Researcher: The target is an exonuclease domain-containing protein from Vibrionaceae.

Target sequence: MWATLDFEASGLSDQSYPIEVGYSLPDGNGESLLINPLTASDVWQHWDDYAENEIHRISRKEIEIKGNQVVEVCQHLNAVLGKFEHVFCDSQWDLFWLGRLYHAAHMRPSFMLTEIGHWLMQENGIERSRFQLALEEQGPIKHRAMEDAKQIRLAITRLVE

Starting minibinder: MESYFELLKALAKQYGVSVEDFAEYNGIDVDELEYELDVSGKMQLQEAIFLLYDYVDDVREKR

Computed backbone of the complex, before any changes:
């Protein structure tokens, strides 16, 4: 039916790029993948120390060592998410980072990523503030991609199911 | 938060092109593109992003 996706990124700027992607599926399964910026065909140099220290707590050194190749990440996302009619995210920035990721891999996504606030208003007349409240009721944001994608799924489920 | 049009502009800048030239390449007025992304929803942001990449690839092939 539908899945959710979340990114962690080097920061919030027009130079930023994704460093972790995570998803949550209808069956309760999910996964996260660290993304190695050295494997991007683009130059990925931006780094926001505040984001590292206060938000995601992922070091650039860690992802240069443990991160998956950008092509492998995109191949995996296409294989898992390509069968869903909808894949939702909670921020316009996730659409930006999807674009950065797939350009760096020279690939195209086989799925459509849709920002949930836009979709809820357009399809259900549900204001974004209700989604935000439902998300906040899940507790503190973990700032790790799979866990955040699961929280997003739970919040959407409360509003539409 | 930034609008869809503003995010598309940021992405175009990252790849060294202007959103105005991209719009012209695709035969659409840039103000109409902004309206279709941000107001009417007639253009989906992901679709616009990958059309932008087609434009970027064409520009780079021609130098």
């Amino acid at each position: 039916m539908w899945a959710t996706l979340d990114f962690e990124a080097s920061g919030l700027s027009d130079q930023s790029y994704p460093i972790e992607v995570g998803y949550s599926l209808p069956d309760g399964n999910g996964e996260s993948l660290l993304i190695n910026p050295l494997t991007a065909s683009d130059v990925w140099q931006h780094w926001d120390d505040y984001a590292e220290n206060e938000i995601h707590r992922i070091s650039r050194k860690e992802i240069e060592i443990k991160g998956n190749q950008v092509v492998e990440v995109c191949q995996h996302l296409n294989a898992v998410l390509g069968k869903f009619e909808h894949v939702f995210c909670d921020s316009q920035w996730d659409l930006f980072w999807l674009g950065r990721l797939y350009h760096a891999a020279h690939m195209r996504p086989s799925f459509m990523l849709t920002e949930i606030g836009h979709w809820l208003m357009q399809e259900n007349g549900i204001e974004r503030s209700r989604f935000q409240l439902a998300l906040e009721e899940q507790g503190p944001i973990k700032h790790r991609a799979m866990e955040d994608a699961k929280q997003i799924r739970l919040a959407i489920t409360r509003l539409v199911e | 938060m930034e609008s869809y049009f503003e995010l598309l502009k940021a992405l175009a800048k990252q790849y060294g092109v202007s959103v105005e030239d991209f719009a012209e390449y695709n035969g659409i007025d840039v103000d109409e593109l902004e309206y279709e992304l941000d107001v009417s929803g007639k253009m989906q942001l992901q679709e616009a992003i990958f059309l932008l990449y087609d434009y970027v690839d064409d520009v780079r092939e021609k130098r």

Modeller: All structures and binding outcomes here come from computation, not measurement.

Researcher: What does Y4W do in the binder's first helix?

Modeller: Predicted binding is essentially unchanged, so the starting design stays. Tyr4 lies against the target's Gln92 and Leu95, while the larger tryptophan meets Gln92 and Trp93. The binder shifts, gaining contact with the target's Asp14 but losing hydrogen bonds to Arg100 and the Phe111 backbone. These changes may cancel.

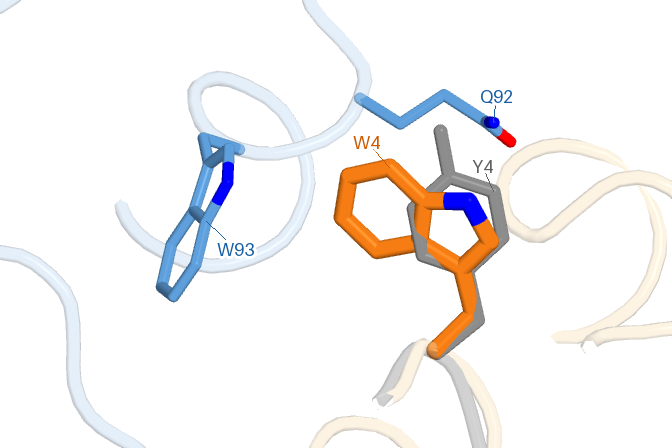
Y4W near the target's Gln92 and Trp93, with the old binder laid onto the new pose, the old side chain gray, the new orange and target residues blue. In every panel, a dashed line is a polar contact in that particular model; the discussion ignores those that don't recur across predictions.

Researcher: How about I49T with D57F, both in helix 4?

Modeller: This mutant ranks worse. Originally, Ile49 grazes the target's Leu95 and Gly99, and Asp57 grazes Arg108. The mutant cannot be placed reliably. Lost hydrophobic surface or lost negative charge could matter, but the effects are inseparable.

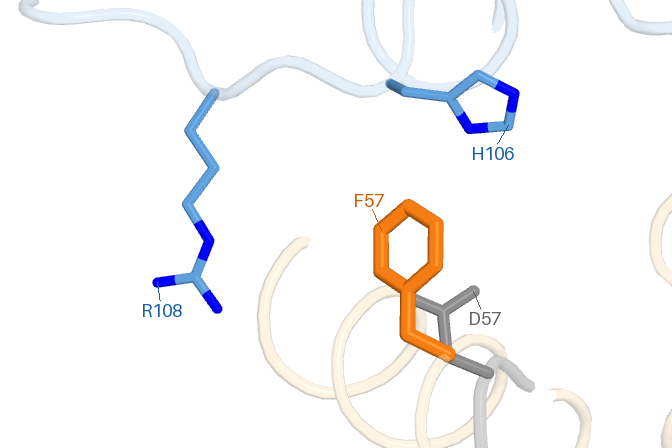
D57F beside the target's His106 and Arg108.

Researcher: And L11K, in helix 1?

Modeller: Predicted affinity falls sharply. Leu11 rests against the target's Phe96 and Arg100, whereas lysine leaves the binding position uncertain. A positive charge probably fits poorly in a partly buried spot beside an arginine.

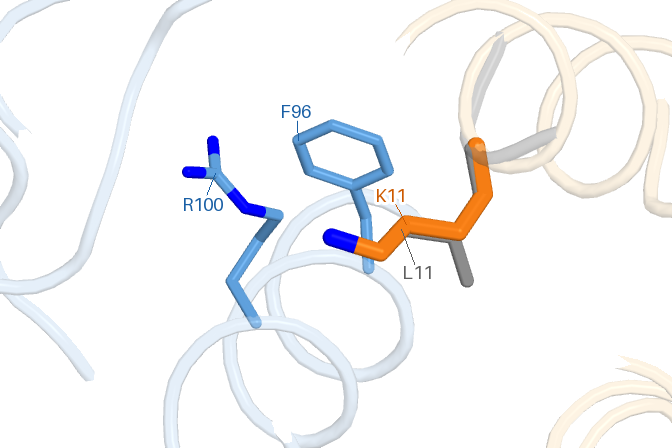
L11K laid onto the earlier pose, with the target's Phe96 and Arg100.

Researcher: What happens with L45N, in helix 4?

Modeller: Computed binding holds level, and the mutation is not kept. Leu45 packs against the target's Leu95, which the polar asparagine only brushes. Meanwhile the binder's Tyr15 gains a hydrogen bond to the target's Asp42, perhaps compensating.

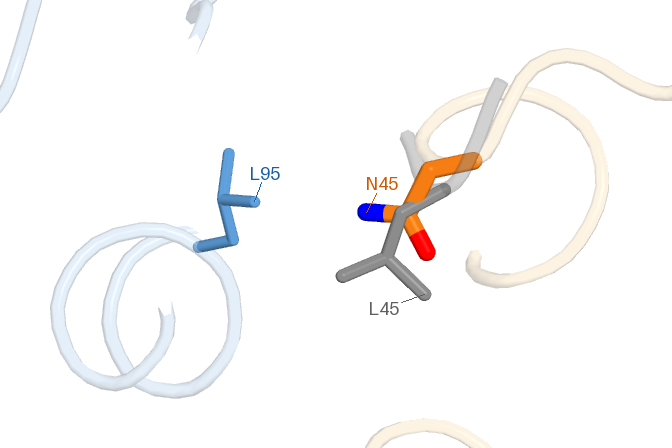
L45N next to the target's Leu95.

Researcher: What about E47I and R60Y, on the same helix?

Modeller: The pair ranks about the same and is set aside. Ile47 sits against the target's Met112 more fully than glutamate does, while Tyr60 loses arginine's faint contact with His103. The binder's Gln14 gains a hydrogen bond to the backbone of the target's Asp14, but its Tyr15 loses the one to Arg100.

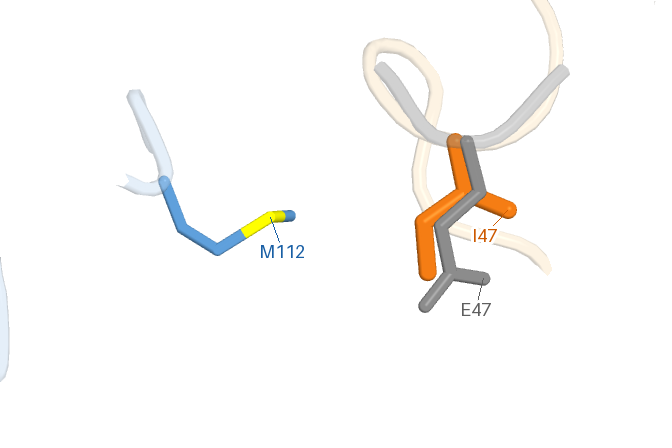
E47I beside the target's Met112.

Researcher: How do L7I and L11M fare in helix 1?

Modeller: Predicted binding is unchanged, so we stay with the starting design. Ile7 keeps leucine's contact with the target's Gln92 and adds Phe96. Met11 retains Phe96 and trades Arg100 for Gly99. Both remain hydrophobic, which probably explains why this surface accepts them.

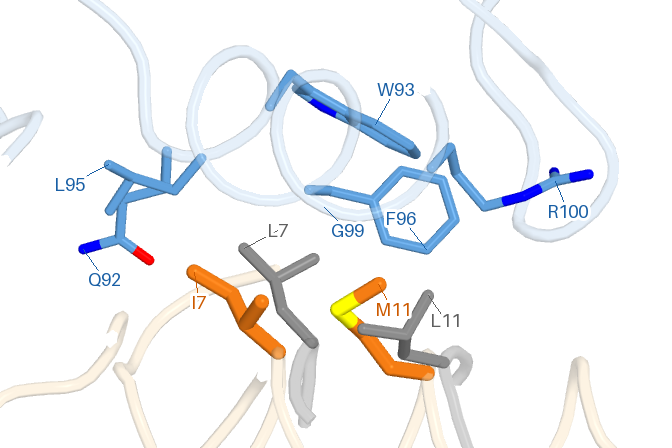
L7I and L11M among the target's Gln92, Phe96, Gly99 and Arg100.

Researcher: And S3Y, Y15F and I49Y together?

Modeller: Computed binding goes down, with no dependable arrangement of the complex. Ser3, in the opening loop, originally just reaches the target's Gln92. Tyr15 lies against His103 and hydrogen-bonds to Arg100, using a hydroxyl that phenylalanine lacks. Tyrosine at 49 might crowd Leu95 and Gly99, but no single mutation can be blamed.

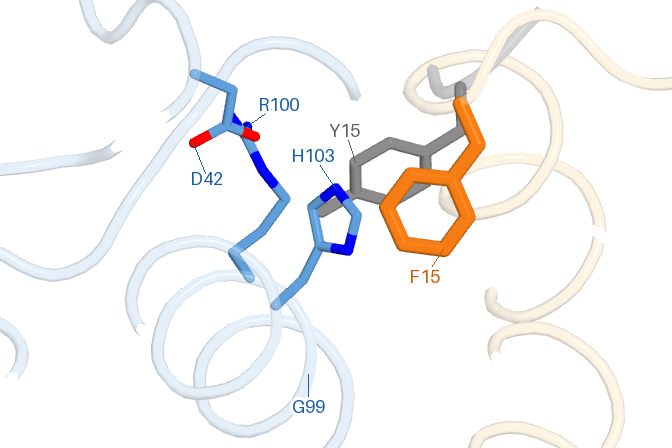
Y15F with the target's Asp42, Arg100 and His103.

Researcher: What does Y53V do in helix 4?

Modeller: Predicted affinity rises greatly, making this the best design so far. Tyr53 lies against the target's Gly99 and His103 and hydrogen-bonds to the Gly99 backbone. The much smaller valine contacts Arg108 instead. The binder shifts, letting its Tyr4 hydrogen-bond to the target's Glu115 and its Leu7 reach Trp93, although hydrogen bonds to Arg100 and the Phe111 backbone disappear. The bulky ring may have been preventing a better overall fit.

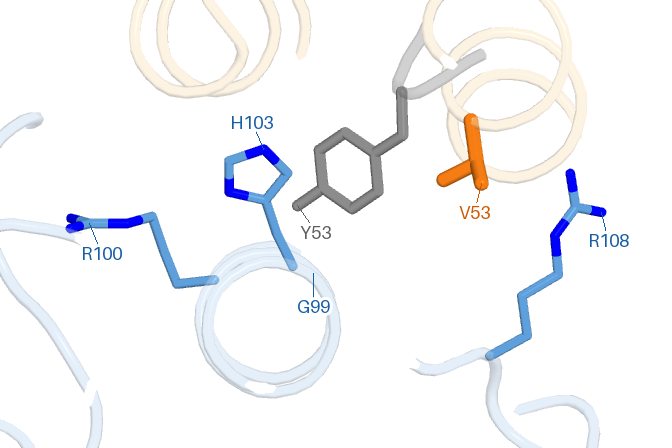
Y53V with the target's Gly99, Arg100, His103 and Arg108.

Researcher: Building on Val53, what about I49H, one turn away?

Modeller: Predicted binding is reduced, so Ile49 stays. Isoleucine now packs against the target's Leu95, whereas histidine meets Gly99. The binder's Gln46 gains hydrogen bonds to the Phe111 and Leu113 backbone, but its Tyr4 loses Glu115. A polar ring seems a poorer partner for Leu95 than an aliphatic side chain.

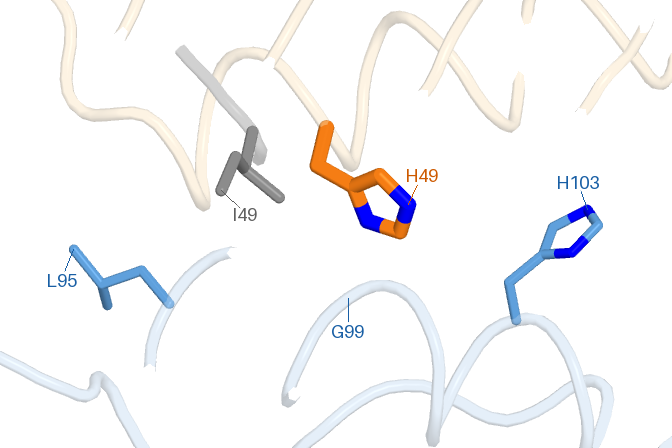
I49H near the target's Leu95, Gly99 and His103.

Researcher: And L11R?

Modeller: It ranks far worse, and the prediction settles on no trustworthy placement. Leu11 covers the target's Phe96, Gly99 and Arg100 in the best design so far. Since lysine also fares badly while methionine is tolerated, the likely problem is burying positive charge beside Arg100.

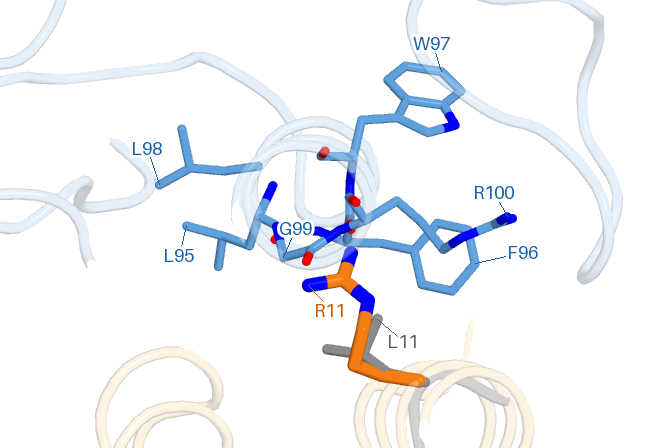
L11R laid onto the earlier pose, with the target's Phe96, Gly99 and Arg100.

Researcher: How about Y4R with Q14H, both in helix 1?

Modeller: Computed binding goes up, and both are carried forward. Arg4 keeps tyrosine's hydrogen bond to the target's His118 but releases Gln92 and Glu115. Like glutamine, the binder's His14 hydrogen-bonds to the target's Gln15 and Asp14 backbone. It also packs against both and adds a hydrogen bond to Arg100. Nearby, the binder's Lys13 gains a salt bridge to Asp14, and its Tyr15 a hydrogen bond to His103. This richer polar network may help, though neither mutation is tested alone.

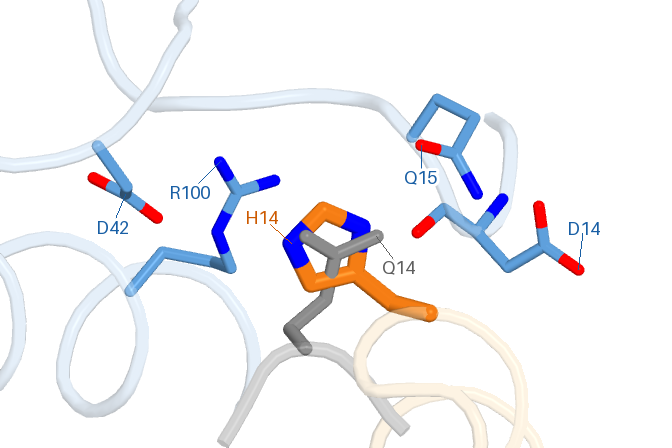
Q14H among the target's Asp14, Gln15, Asp42 and Arg100.

Researcher: What follows from K13Y and D54E?

Modeller: Predicted affinity drops steeply, and the binder's position becomes uncertain. Lys13 in helix 1 forms a salt bridge with the target's Asp14, and Asp54 in helix 4 forms one with Arg108. Tyrosine cannot supply the first, and the longer glutamate might misalign the second. Either or both could be responsible.

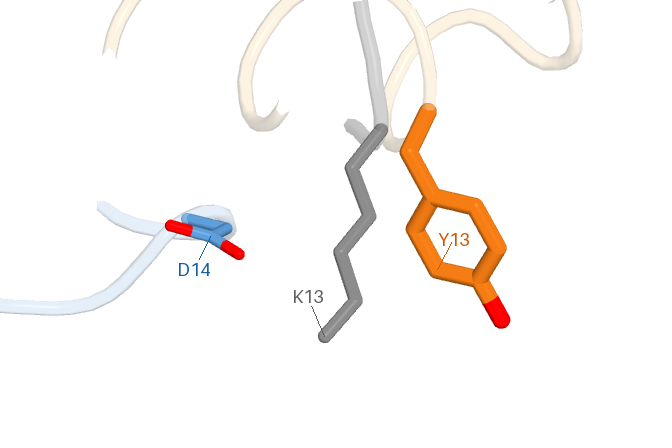
K13Y beside the target's Asp14.

Researcher: And H14K?

Modeller: Computed binding goes far down, with no convincing model of the complex. The binder's His14 nestles among the target's Asp14, Gln15 and Arg100. Histidine and glutamine can both donate and accept hydrogen bonds. Lysine's side chain only donates and brings positive charge toward Arg100, a plausible reason for the loss.

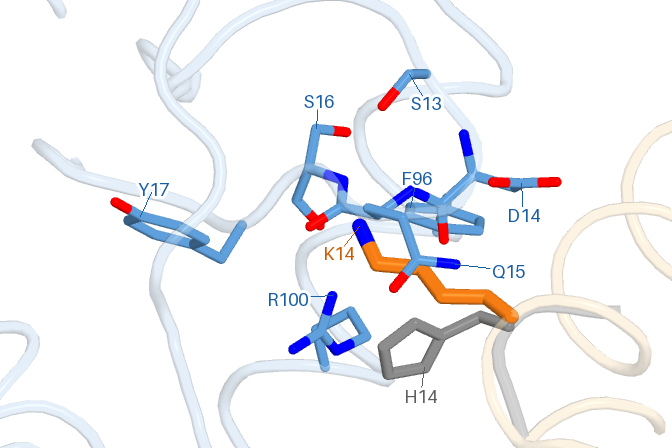
H14K laid onto the earlier pose, with the target's Asp14, Gln15 and Arg100.

Researcher: What about R4I, L7Y and Q44E?

Modeller: The ranking hardly moves, so none is kept. Ile4 exchanges arginine's hydrogen bond to the target's His118 for packing against Gln92. Tyr7 retains leucine's contacts with Gln92 and Trp93 but loses Phe96, which the binder's Ala10 picks up. Loop residue 44 goes from no lasting contact to skimming His118. Arg4 thus appears replaceable, at least in this combination.

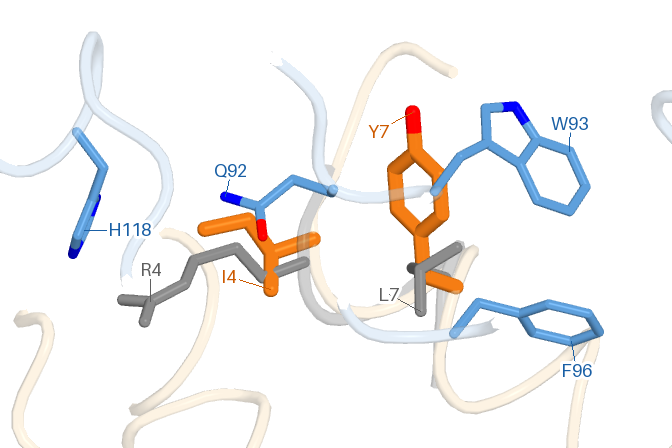
L7Y and R4I near the target's Gln92, Trp93, Phe96 and His118.

Researcher: How do A10G, K13R and I49L fare?

Modeller: Predicted binding stays about the same, as does the best design so far. Gly10, like alanine, only skirts the target's Asp14 and Phe96. Arg13 preserves the salt bridge to Asp14, and Leu49 preserves the packing against Leu95, consistent with a preference for aliphatic side chains there.

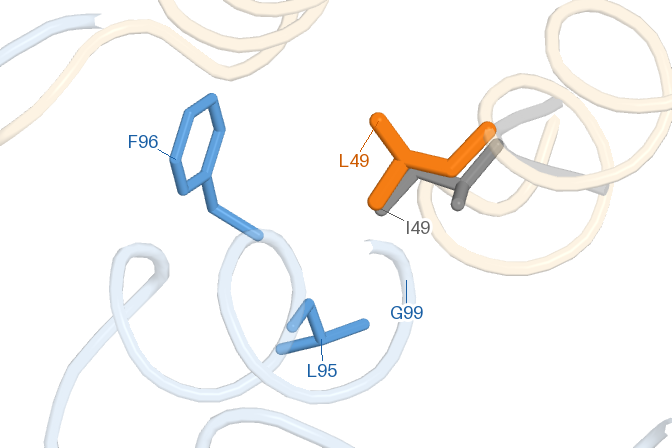
I49L beside the target's Leu95, Phe96 and Gly99.

Researcher: And K13R alone?

Modeller: Predicted affinity is unchanged, and Lys13 stays. Both side chains lie against the target's Asp14 and form a salt bridge with it, so either positive group seems to serve.

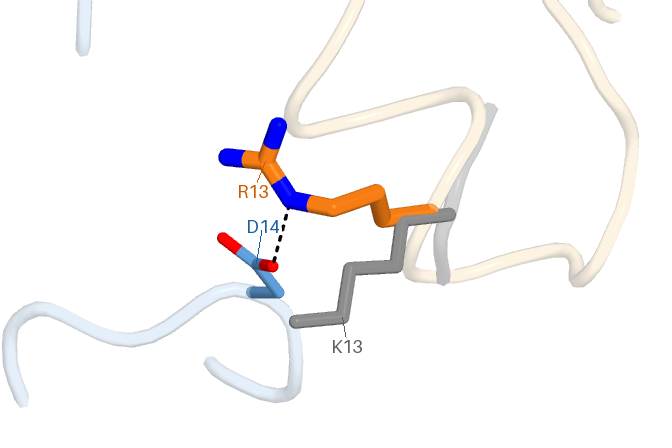
K13R next to the target's Asp14.

Researcher: What do E2P, L7I and D57G do together?

Modeller: Predicted binding is improved, and all three are kept. In the opening loop, Glu2 hardly reaches the target's Gln92, whereas Pro2 rests on Trp93. The binder's Met1 gains contacts with Ser91, Gln92 and Glu115. Ile7 touches Gln92, Trp93 and Phe96 just as leucine does, and Gly57 gives up aspartate's hydrogen bond to His103. Proline may steady the loop against the target, but its contribution is not isolated.

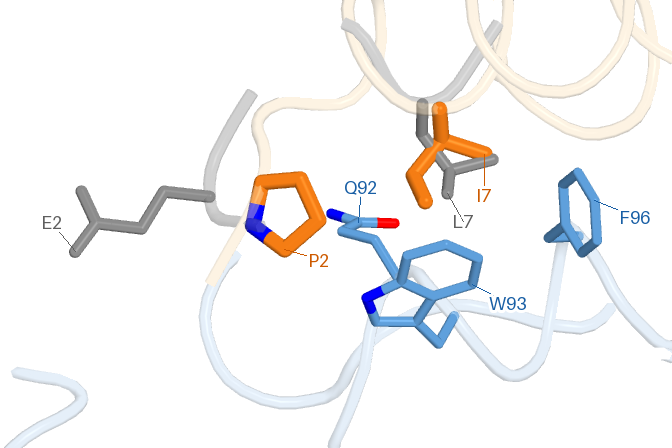
L7I and E2P with the target's Gln92, Trp93 and Phe96.

Researcher: Which design is best overall?

Modeller: That last mutant, which carries E2P, Y4R, L7I, Q14H, Y53V and D57G. It ranks far better than the start, and its interface is predicted with confidence.

Final sequence: MPSRFEILKALAKHYGVSVEDFAEYNGIDVDELEYELDVSGKMQLQEAIFLLVDYVGDVREKR

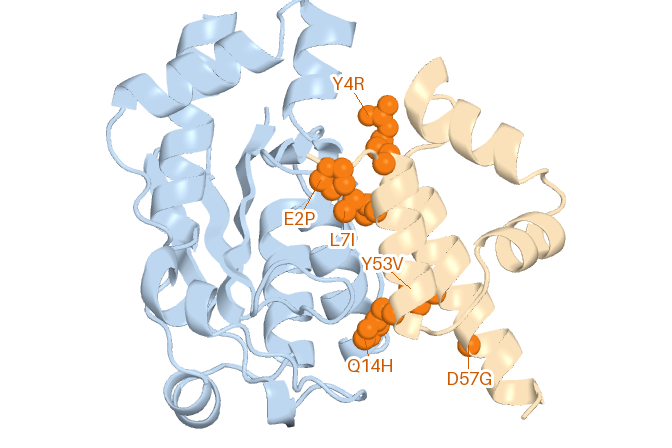
The final complex, with the target pale blue, the binder pale orange and side chains that differ from the start as orange spheres.

Researcher: So what does this target want from a binder?

Modeller: The predictions favor hydrophobic side chains from helices 1 and 4 along the target's helix from Gln92 to His103. Binder position 7 covers Gln92, Trp93 and Phe96, position 11 suits leucine or methionine against Phe96, and position 49 suits isoleucine or leucine against Leu95. At 53, compact valine is strongly preferred to tyrosine. The binder's Phe50 against Tyr102 and Pro109, and its Gln46 bonding to the Phe111 and Leu113 backbone, also support the modelled interface, though neither is varied.

Around that core, they favor lysine or arginine at 13 for the target's Asp14, and a hydrogen-bond donor and acceptor such as histidine at 14. The best design also keeps Tyr15 against His103 and Asp54 paired with Arg108, and places Pro2 on Trp93. Positions 4 and 45 appear more forgiving. The changes to avoid are positive charge at 11 or 14, both beside the target's Arg100, and rings at 49 or 53.